Target, a SpaA-like prealbumin fold domain-containing protein from Bacteroidota (possibly just one domain of it): MRKAGFIFLIGLSLASFRTVQLFNTSLTITVRDEVGNTVAGASVKLFETEENYTKETNSIAEGTTDAKGVAKFKKLKPAAYFVLVKKDDKDNAGGGEKIGKLEEGKFNKVTIVIQ

Starting binder, a nanobody of 124 residues: QVQLQESGGGLVQAGGSLRLSCTVSGRISSTDTMGWFRQAAGKGREFVAAMLWGIGSTYHTDSVKGRFTISKDSAKNTMYLQMNSLKPEDTAVYYCAHYGGNAFQTGESQVDNWGQGTQVTVSS

Computed backbone of the complex, before any changes:
């Protein structure tokens, strides 16, 4: 128990005064094809490093796009990521593979085009 | 340091056309993205269009698709937005935007550098 004043009331504490409350960083990815239609059922994987992306190993998050072509990811570090998107014989390789640093505590949005 | 300067805004009648230019001072990496956002009075900045600078792939938001076209002239280090079939609801301050990374990042908080904006007013 810390002495931040007492308390015990409670608890608030743990939270209120000694640590910065981190916001959950989230990312919404919309997948579109080269003519602009959204793509449902696309595999979406996030990687922390280019090496992991290239080897397709140790993804930190995975999802599939919904009927609106959207995959959502929560509780991400506010960092840059590499993204792999695949649907059938289309992918995003060679064009649009790196997402720039996510804004901490914000709702980040990215569109990935596959072909 | 990348600096962005928009031009080409103005007053135009509905149905008309304008071409916006964004001249870049400094170097844009082939792994960067350039784009256009707009801000109508009383609203936040919203994404309009973007281009992956090295590859040249583009993406336009649905409300402008087919009417607006983003393009570039690499020799002049300049990006354009051709706006056709303009509507009163296109009235806004248009901003040139630059960000690191080569995915279409459509949120304003992810933009690294902004231009100062150019007003587009579409009268009925």
């Amino acid at each position: 128990m810390r002495k931040a004043g007492f308390i015990f009331l409670i608890g608030l504490s743990l939270a209120s005064f000694r640590t910065v409350q981190l916001f959950n960083t989230s990312l919404t990815i919309t997948v579109r094809d080269e003519v602009g239609n959204t793509v449902a059922g696309a595999s979406v994987k996030l990687f922390e490093t280019e090496e992991n992306y290239t080897k397709e190993t140790n993804s930190i998050a995975e999802g599939t796009t919904d009927a609106k072509g959207v995959a959502k990811f929560k509780k991400l570090k506010p960092a840059a990521y590499f993204v792999l998107v695949k649907k059938d014989d289309k992918d995003n390789a060679g064009g649009g593979e790196k997402i720039g640093k996510l804004e901490e505590g914000k709702f980040n949005k990215v569109t990935i085009v596959i072909q | 340091q990348v600096q962005l300067q928009e031009s080409g805004g103005g007053l135009v009648q509905a149905g008309g056309s304008l071409r916006l230019s964004c001249t870049v001072s400094g170097r844009i990496s082939s792994t960067d993205t350039m784009g256009w956002f707009r801000q109508a009075a009383g609203k936040g900045r919203e994404f309009v269009a973007a281009m992956l600078w090295g590859i040249g792939s583009t993406y336009h938001t649905d409300s402008v698709k087919g009417r607006f076209t983003i393009s570039k002239d690499s020799a002049k280090n300049t990006m354009y937005l051709q706006m056709n079939s303009l509507k009163p609801e296109d009235t806004a301050v248009y901003y040139c935007a630059h960000y690191g990374g080569n995915a279409f990042q459509t949120g304003e908080s992810q933009v690294d550098n902004w231009g100062q904006g150019t007003q587009v007013t579409v009268s009925s």

Residues are numbered sequentially along each chain, not by an antibody scheme. The structures and outcomes here are all computed, so treat each effect on binding as a plausible guess that no experiment has checked.

The site consists of a target loop running from Gly95 through Lys106, the strand that follows it as far as Val113, and Arg32 on another strand. The binder's CDR3 lies along this loop and strand, making backbone hydrogen bonds with the target's Gly96, Lys98, Lys109 and Thr111. The binder's Tyr59 and Asp62 meet the target's Arg32. Each variant is compared with the baseline, the best design up to that point.

## Variant 1: G101I

The binder's Gly101, in CDR3, only grazes the target's Lys98 and Gly100. What happens if it becomes a branched, hydrophobic isoleucine?

Prediction: G101I is a poorer predicted binder, and the starting design remains the baseline. The variant cannot be placed reliably on the target. Glycine takes little room and allows unusual backbone angles, and either property may matter here.

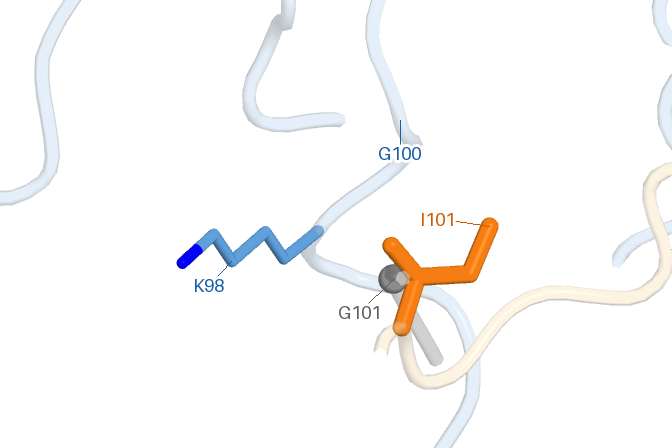
G101I beside the target's Lys98 and Gly100, with the old side chain in gray, the new one in orange and target residues in blue. Only one of the repeated predictions is pictured each time, with dashes for its possible hydrogen bonds; the description keeps to bonds found in a majority of the models.

## Variant 2: E108D

The binder's Glu108, also in CDR3, has no lasting contact with the target. What comes of shortening it to aspartate, which keeps the charge?

Prediction: E108D comes out ahead in the prediction and becomes the baseline. Asp108 makes no stable contact either, but its neighbors do. The binder's Gly107 gains a backbone hydrogen bond with the target's Lys109, while its Ser109 rests against Lys106 and bonds to Asn108. The binder's Gln105 loses its bond to the target's Gly100 backbone. The shorter side chain may help indirectly, by shaping the loop.

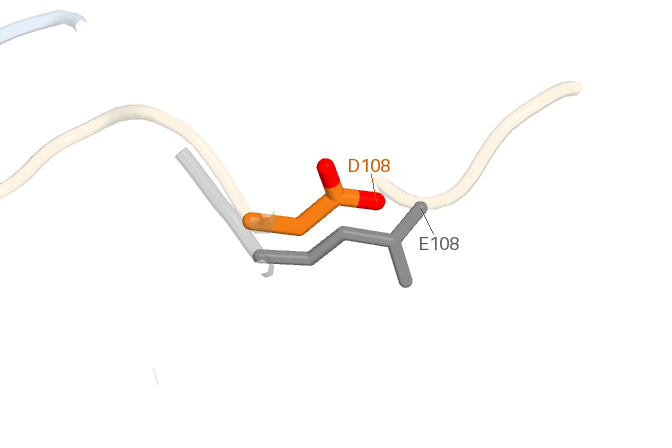
E108D, with no target residue near enough to be drawn.

## Variant 3: I55L

The binder's Ile55, in CDR2, leans on the target's Gly95. How does its isomer leucine compare?

Prediction: I55L finishes about level with the baseline and is not kept. Leu55 leans on the same glycine, which suggests that the exact branching of a large hydrophobic side chain matters little here.

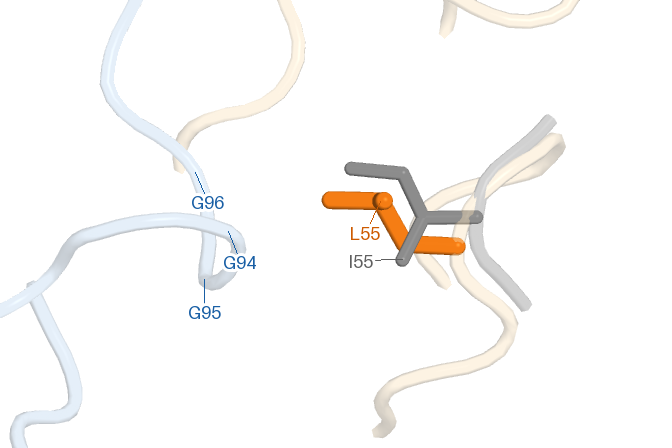
I55L near the target's Gly94, Gly95 and Gly96.

## Variant 4: N102Y

The binder's Asn102, in CDR3, hydrogen-bonds to the backbone of the target's Glu97 and Lys98, and its own backbone pairs with Lys98. What does a tyrosine do in its place?

Prediction: N102Y falls far behind in the prediction and is dropped. No dependable binding arrangement emerges. Asparagine's short amide suits exposed backbone, and a bulky ring probably cannot make the same bonds in the same space.

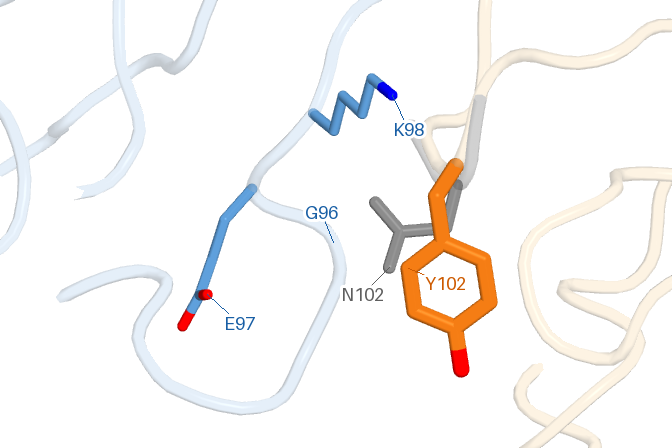
N102Y, laid onto the baseline's pose, with the target's Gly96, Glu97 and Lys98.

## Variant 5: L52Q

The binder's Leu52, in CDR2, just brushes the target's Gly95 and Gly96. What is the effect of a polar glutamine?

Prediction: L52Q is a much better predicted binder and becomes the baseline. Gln52 also only brushes these glycines, while the binder's Asn102 now settles against Gly96. Such small shifts do not explain so large a gain. An amide may suit a glycine-rich loop, which offers mostly polar backbone, and later models do show Gln52 bonding to the backbone of Gly95.

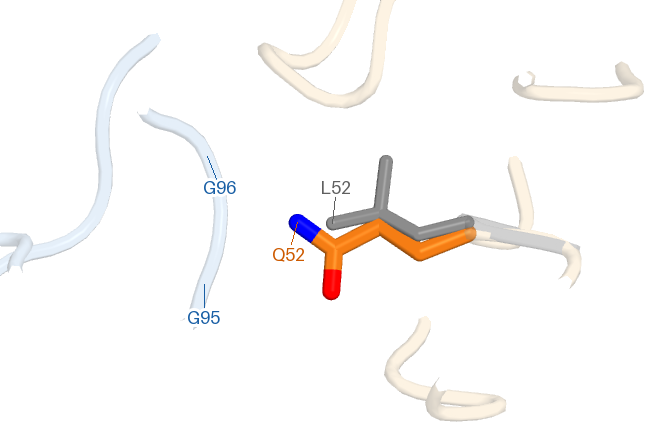
L52Q next to the target's Gly95 and Gly96.

## Variant 6: I55T

In this baseline, the binder's Ile55 makes only glancing contact with the target's Gly94 and Gly95. How does a smaller, polar threonine fare?

Prediction: I55T is expected to help and is carried forward. Thr55 has no consistent target contact, so no new interaction accounts for the gain. Since leucine made no difference earlier, the benefit may lie in removing hydrophobic bulk that the target does little to bury.

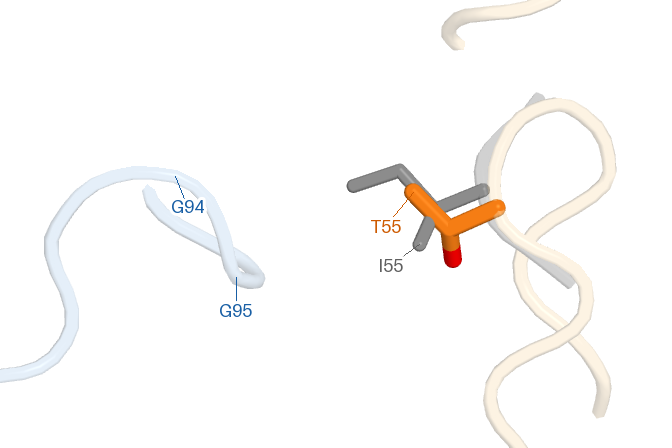
I55T near the target's Gly94 and Gly95.

## Variant 7: A103G

The binder's Ala103, in CDR3, pairs its backbone with the target's Lys98 and sits against Ile99. What follows when its methyl group is removed?

Prediction: A103G is far inferior by the score, so alanine stays. The variant finds no convincing position on the target. The methyl probably makes a close hydrophobic fit with Ile99, and glycine may also loosen a backbone that needs to hold its shape.

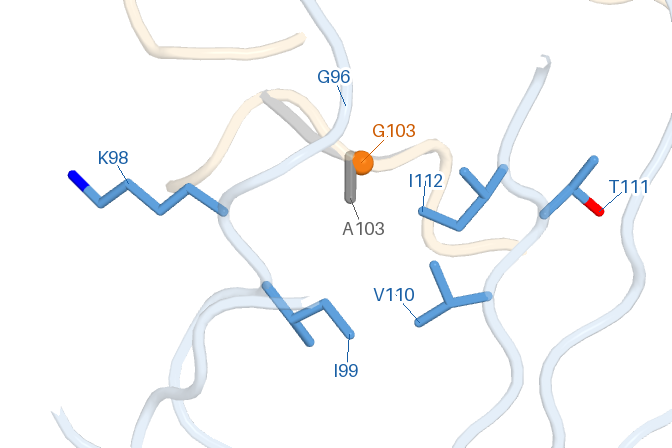
A103G among the target's Gly96, Lys98, Ile99, Val110, Thr111 and Ile112.

## Variant 8: G107Y

The binder's Gly107, in CDR3, shares a backbone hydrogen bond with the target's Lys109. What changes when it carries a tyrosine ring?

Prediction: G107Y is expected to hurt badly and is set aside. Tyr107 lies against the target's Phe107 and Lys109, but the backbone bond is gone. The binder's Asn102 and Gln110 gain bonds to the target's backbone at Gly96 and Lys109, respectively. Meanwhile, the binder's Asp62 loses its salt bridge with Arg32, Gln52 its bond to Gly95, and Ser109 its bond to Asn108. Making room for the ring seems to shift the binder at a cost the new contacts cannot repay.

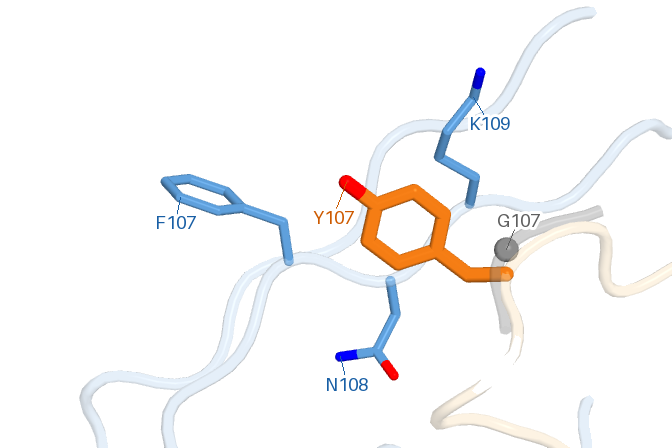
G107Y with the target's Phe107, Asn108 and Lys109.

## Variant 9: Y59Q

The binder's Tyr59, in CDR2, hydrogen-bonds to the target's Arg32 and rests against both Arg32 and Thr111. How does glutamine, which can also form hydrogen bonds, perform here?

Prediction: Y59Q is a much poorer predicted binder, and the baseline holds. Gln59 still touches Thr111 but no longer engages Arg32, and the binder's Gln105 loses its bond to the target's Gly100. Arg32 probably favors tyrosine's combination of a flat ring and a well-placed hydroxyl.

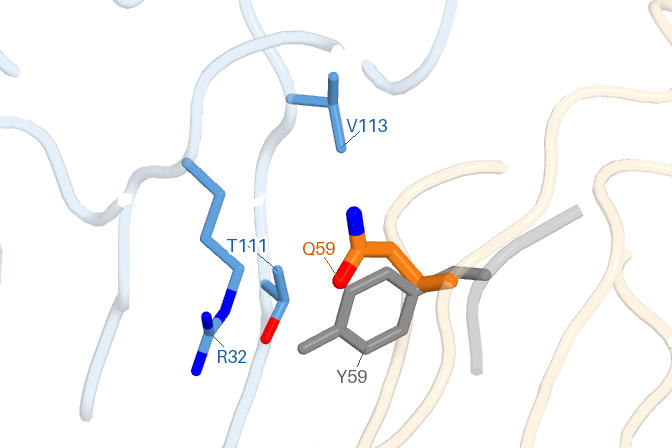
Y59Q near the target's Arg32, Thr111 and Val113.

## Variant 10: G101F

The binder's Gly101 still has only faint contact with the target's Lys98 and Gly100. What about a flat, aromatic phenylalanine?

Prediction: G101F comes out behind in the prediction and is not adopted. Phe101 covers the target's Lys98, Ile99 and Gly100, and the binder's Gln52, Gln105 and Ser109 add contacts with Gly95, Gly100 and Glu103, respectively. However, the binder's Tyr59 loses its hold on Arg32 and Thr111. Together with the isoleucine result, this suggests that bulk here disturbs how the whole binder sits.

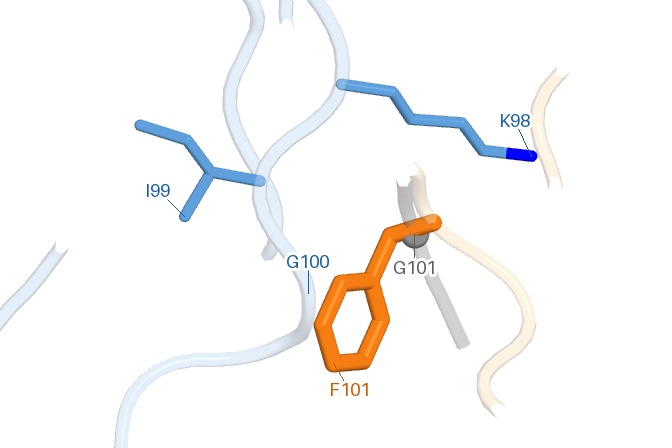
G101F with the target's Lys98, Ile99 and Gly100.

## Variant 11: A103S

The binder's Ala103 bonds through its backbone to the target's Lys98 and touches Ile99. What does adding a hydroxyl do?

Prediction: A103S ends up far behind in the prediction and is discarded. Ser103 keeps those contacts, touches Gly96 and adds a hydrogen bond to the Lys98 backbone. The binder's Asn102 gains a bond to Gly96, while its Gln52 loses the one to Gly95. These contacts do not explain the large drop, though a polar group may be costly to bury beside Ile99.

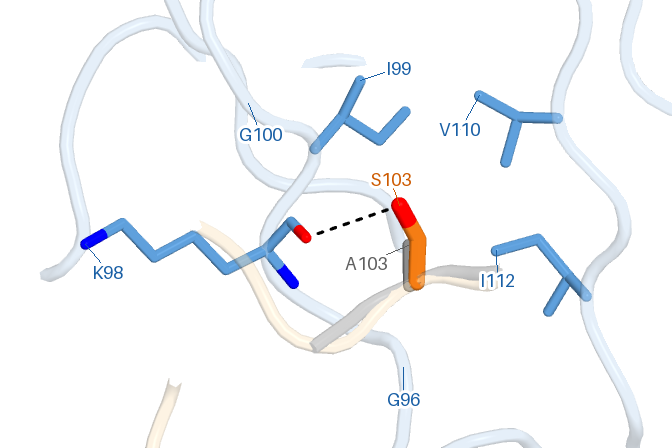
A103S among the target's Gly96, Lys98, Ile99, Gly100, Val110 and Ile112.

## Variant 12: A103H

The same Ala103 of the binder lies against the target's Lys98 and Ile99. How does the larger ring of histidine do?

Prediction: A103H is expected to hurt severely, and the baseline is unchanged. The complex cannot be modelled with confidence. With glycine, serine and histidine all far behind, the likely explanation is a tight space suited to a small nonpolar side chain.

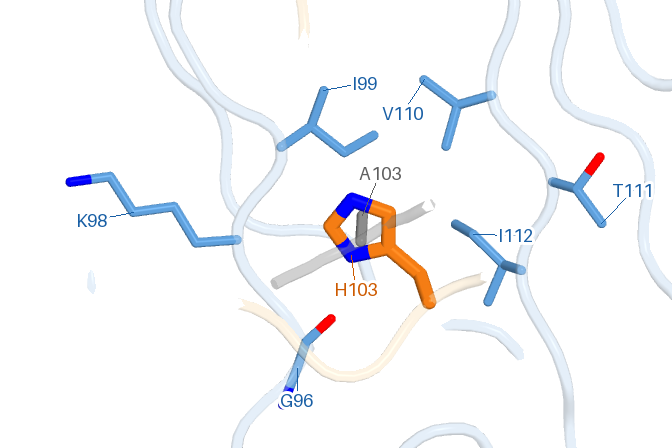
A103H among the target's Gly96, Lys98, Ile99, Val110, Thr111 and Ile112.

## Variant 13: Q110A

The binder's Gln110, in CDR3, hydrogen-bonds to the backbone of the target's Gly100 and touches Leu102 and Asn108. What results from trimming it to alanine?

Prediction: Q110A is superior by the score and becomes the baseline. Ala110 gives up Gly100 and Asn108 but stays against Leu102, and its backbone bonds to the target's Glu103. The binder's Phe104 loses contact with Val113. A small side chain may let this end of CDR3 settle closer to the target loop.

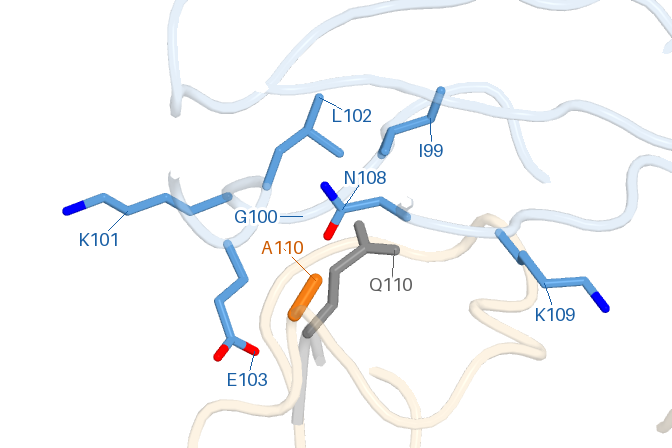
Q110A with the target's Ile99 through Glu103, Asn108 and Lys109.

## Variant 14: Y59R

The binder's Tyr59 continues to bond to the target's Arg32 and to lie against Arg32 and Thr111. What happens with a long, positively charged arginine?

Prediction: Y59R is a far poorer predicted binder and is left behind. No trustworthy placement is found. Repulsion from Arg32 may contribute, but neutral glutamine also did badly, so losing tyrosine's ring and hydroxyl is the likelier common cause.

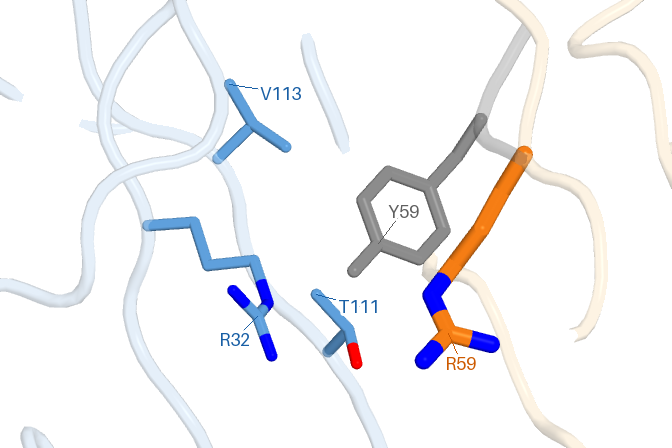
Y59R near the target's Arg32, Thr111 and Val113.

## Variant 15: F104Y

The binder's Phe104, in CDR3, forms a backbone hydrogen bond with the target's Thr111. What difference does a hydroxyl on its ring make?

Prediction: F104Y roughly ties with the baseline, which stays. Tyr104 keeps the backbone bond. The binder's Ala103 and Thr106 gain contact with Gly96 and Thr111, respectively, while its Gln105 loses the bond to Gly100 and contact with Val110. Either aromatic ring appears to serve.

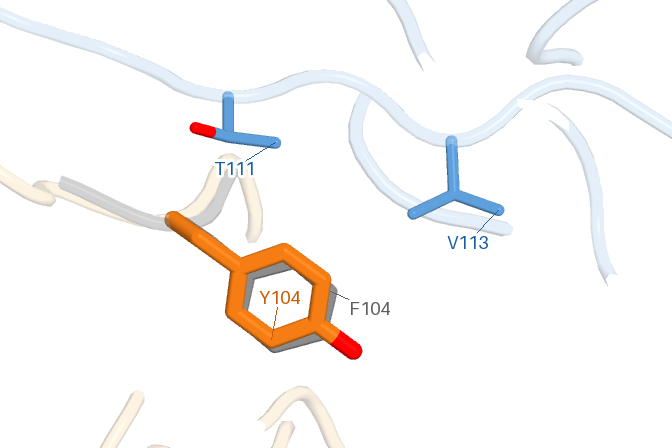
F104Y beside the target's Thr111 and Val113.

## Variant 16: F104R

The binder's Phe104 again starts out paired with the backbone of the target's Thr111. What if a flexible, charged arginine replaces the ring?

Prediction: F104R comes out far behind in the prediction and is not kept. Arg104 retains the backbone bond and lies against Thr111 and Val113, and the binder's Gly100 and Ser109 gain bonds to Lys98 and Glu103, respectively. Yet the binder's Tyr59 loses both Arg32 and Thr111. An aromatic ring at 104 may support that neighboring patch in a way a positive side chain cannot.

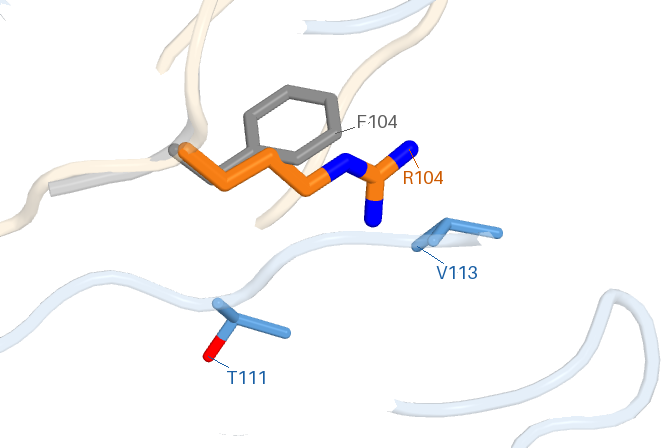
F104R beside the target's Thr111 and Val113.

## The resulting design

The best design overall carries L52Q, I55T, E108D and Q110A. It is a far better predicted binder than the start, and its interface is modelled with confidence.

Final sequence: QVQLQESGGGLVQAGGSLRLSCTVSGRISSTDTMGWFRQAAGKGREFVAAMQWGTGSTYHTDSVKGRFTISKDSAKNTMYLQMNSLKPEDTAVYYCAHYGGNAFQTGDSAVDNWGQGTQVTVSS

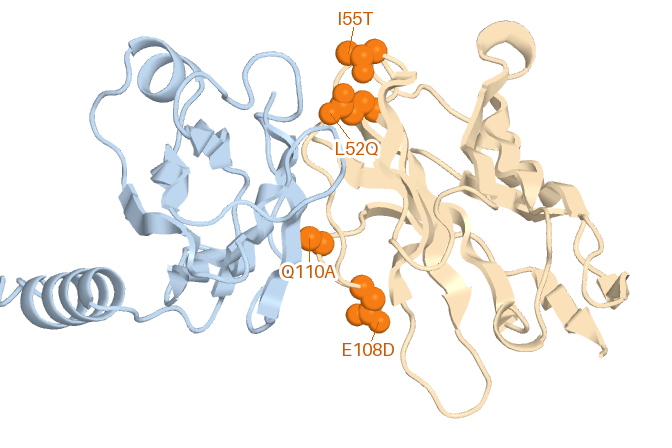
The whole final complex, with the target in pale blue, the binder in pale orange and the side chains that differ from the start as orange spheres.

## What this target wants

The predictions favor a CDR3 that pairs closely with the target's backbone. The binder's Asn102 and Ala103 pair with Lys98, Phe104 with Thr111, and Thr106 and Gly107 with Lys109. Among the side chains tried, the preference is for a short amide at binder position 102, alanine at 103 against the target's Ile99, an aromatic ring at 104, and glycine at 101 and 107.

At the target's Arg32, the predictions favor the binder's Tyr59, accompanied by a salt bridge from Asp62. Beside the target's glycine-rich loop, they favor polar residues in the binder's CDR2: glutamine at 52 and threonine at 55. Shorter side chains do better at binder positions 108 and 110, with aspartate probably shaping CDR3 and alanine lying against the target's Leu102.

The replacements to avoid in the binder are bulky residues at 101, 102 and 107, anything smaller, larger or more polar than alanine at 103, arginine at 104, and loss of Tyr59. Extra contacts alone are a poor guide, since several variants gain them while loosening the hold on the target's Arg32, and each of those is a poorer predicted binder.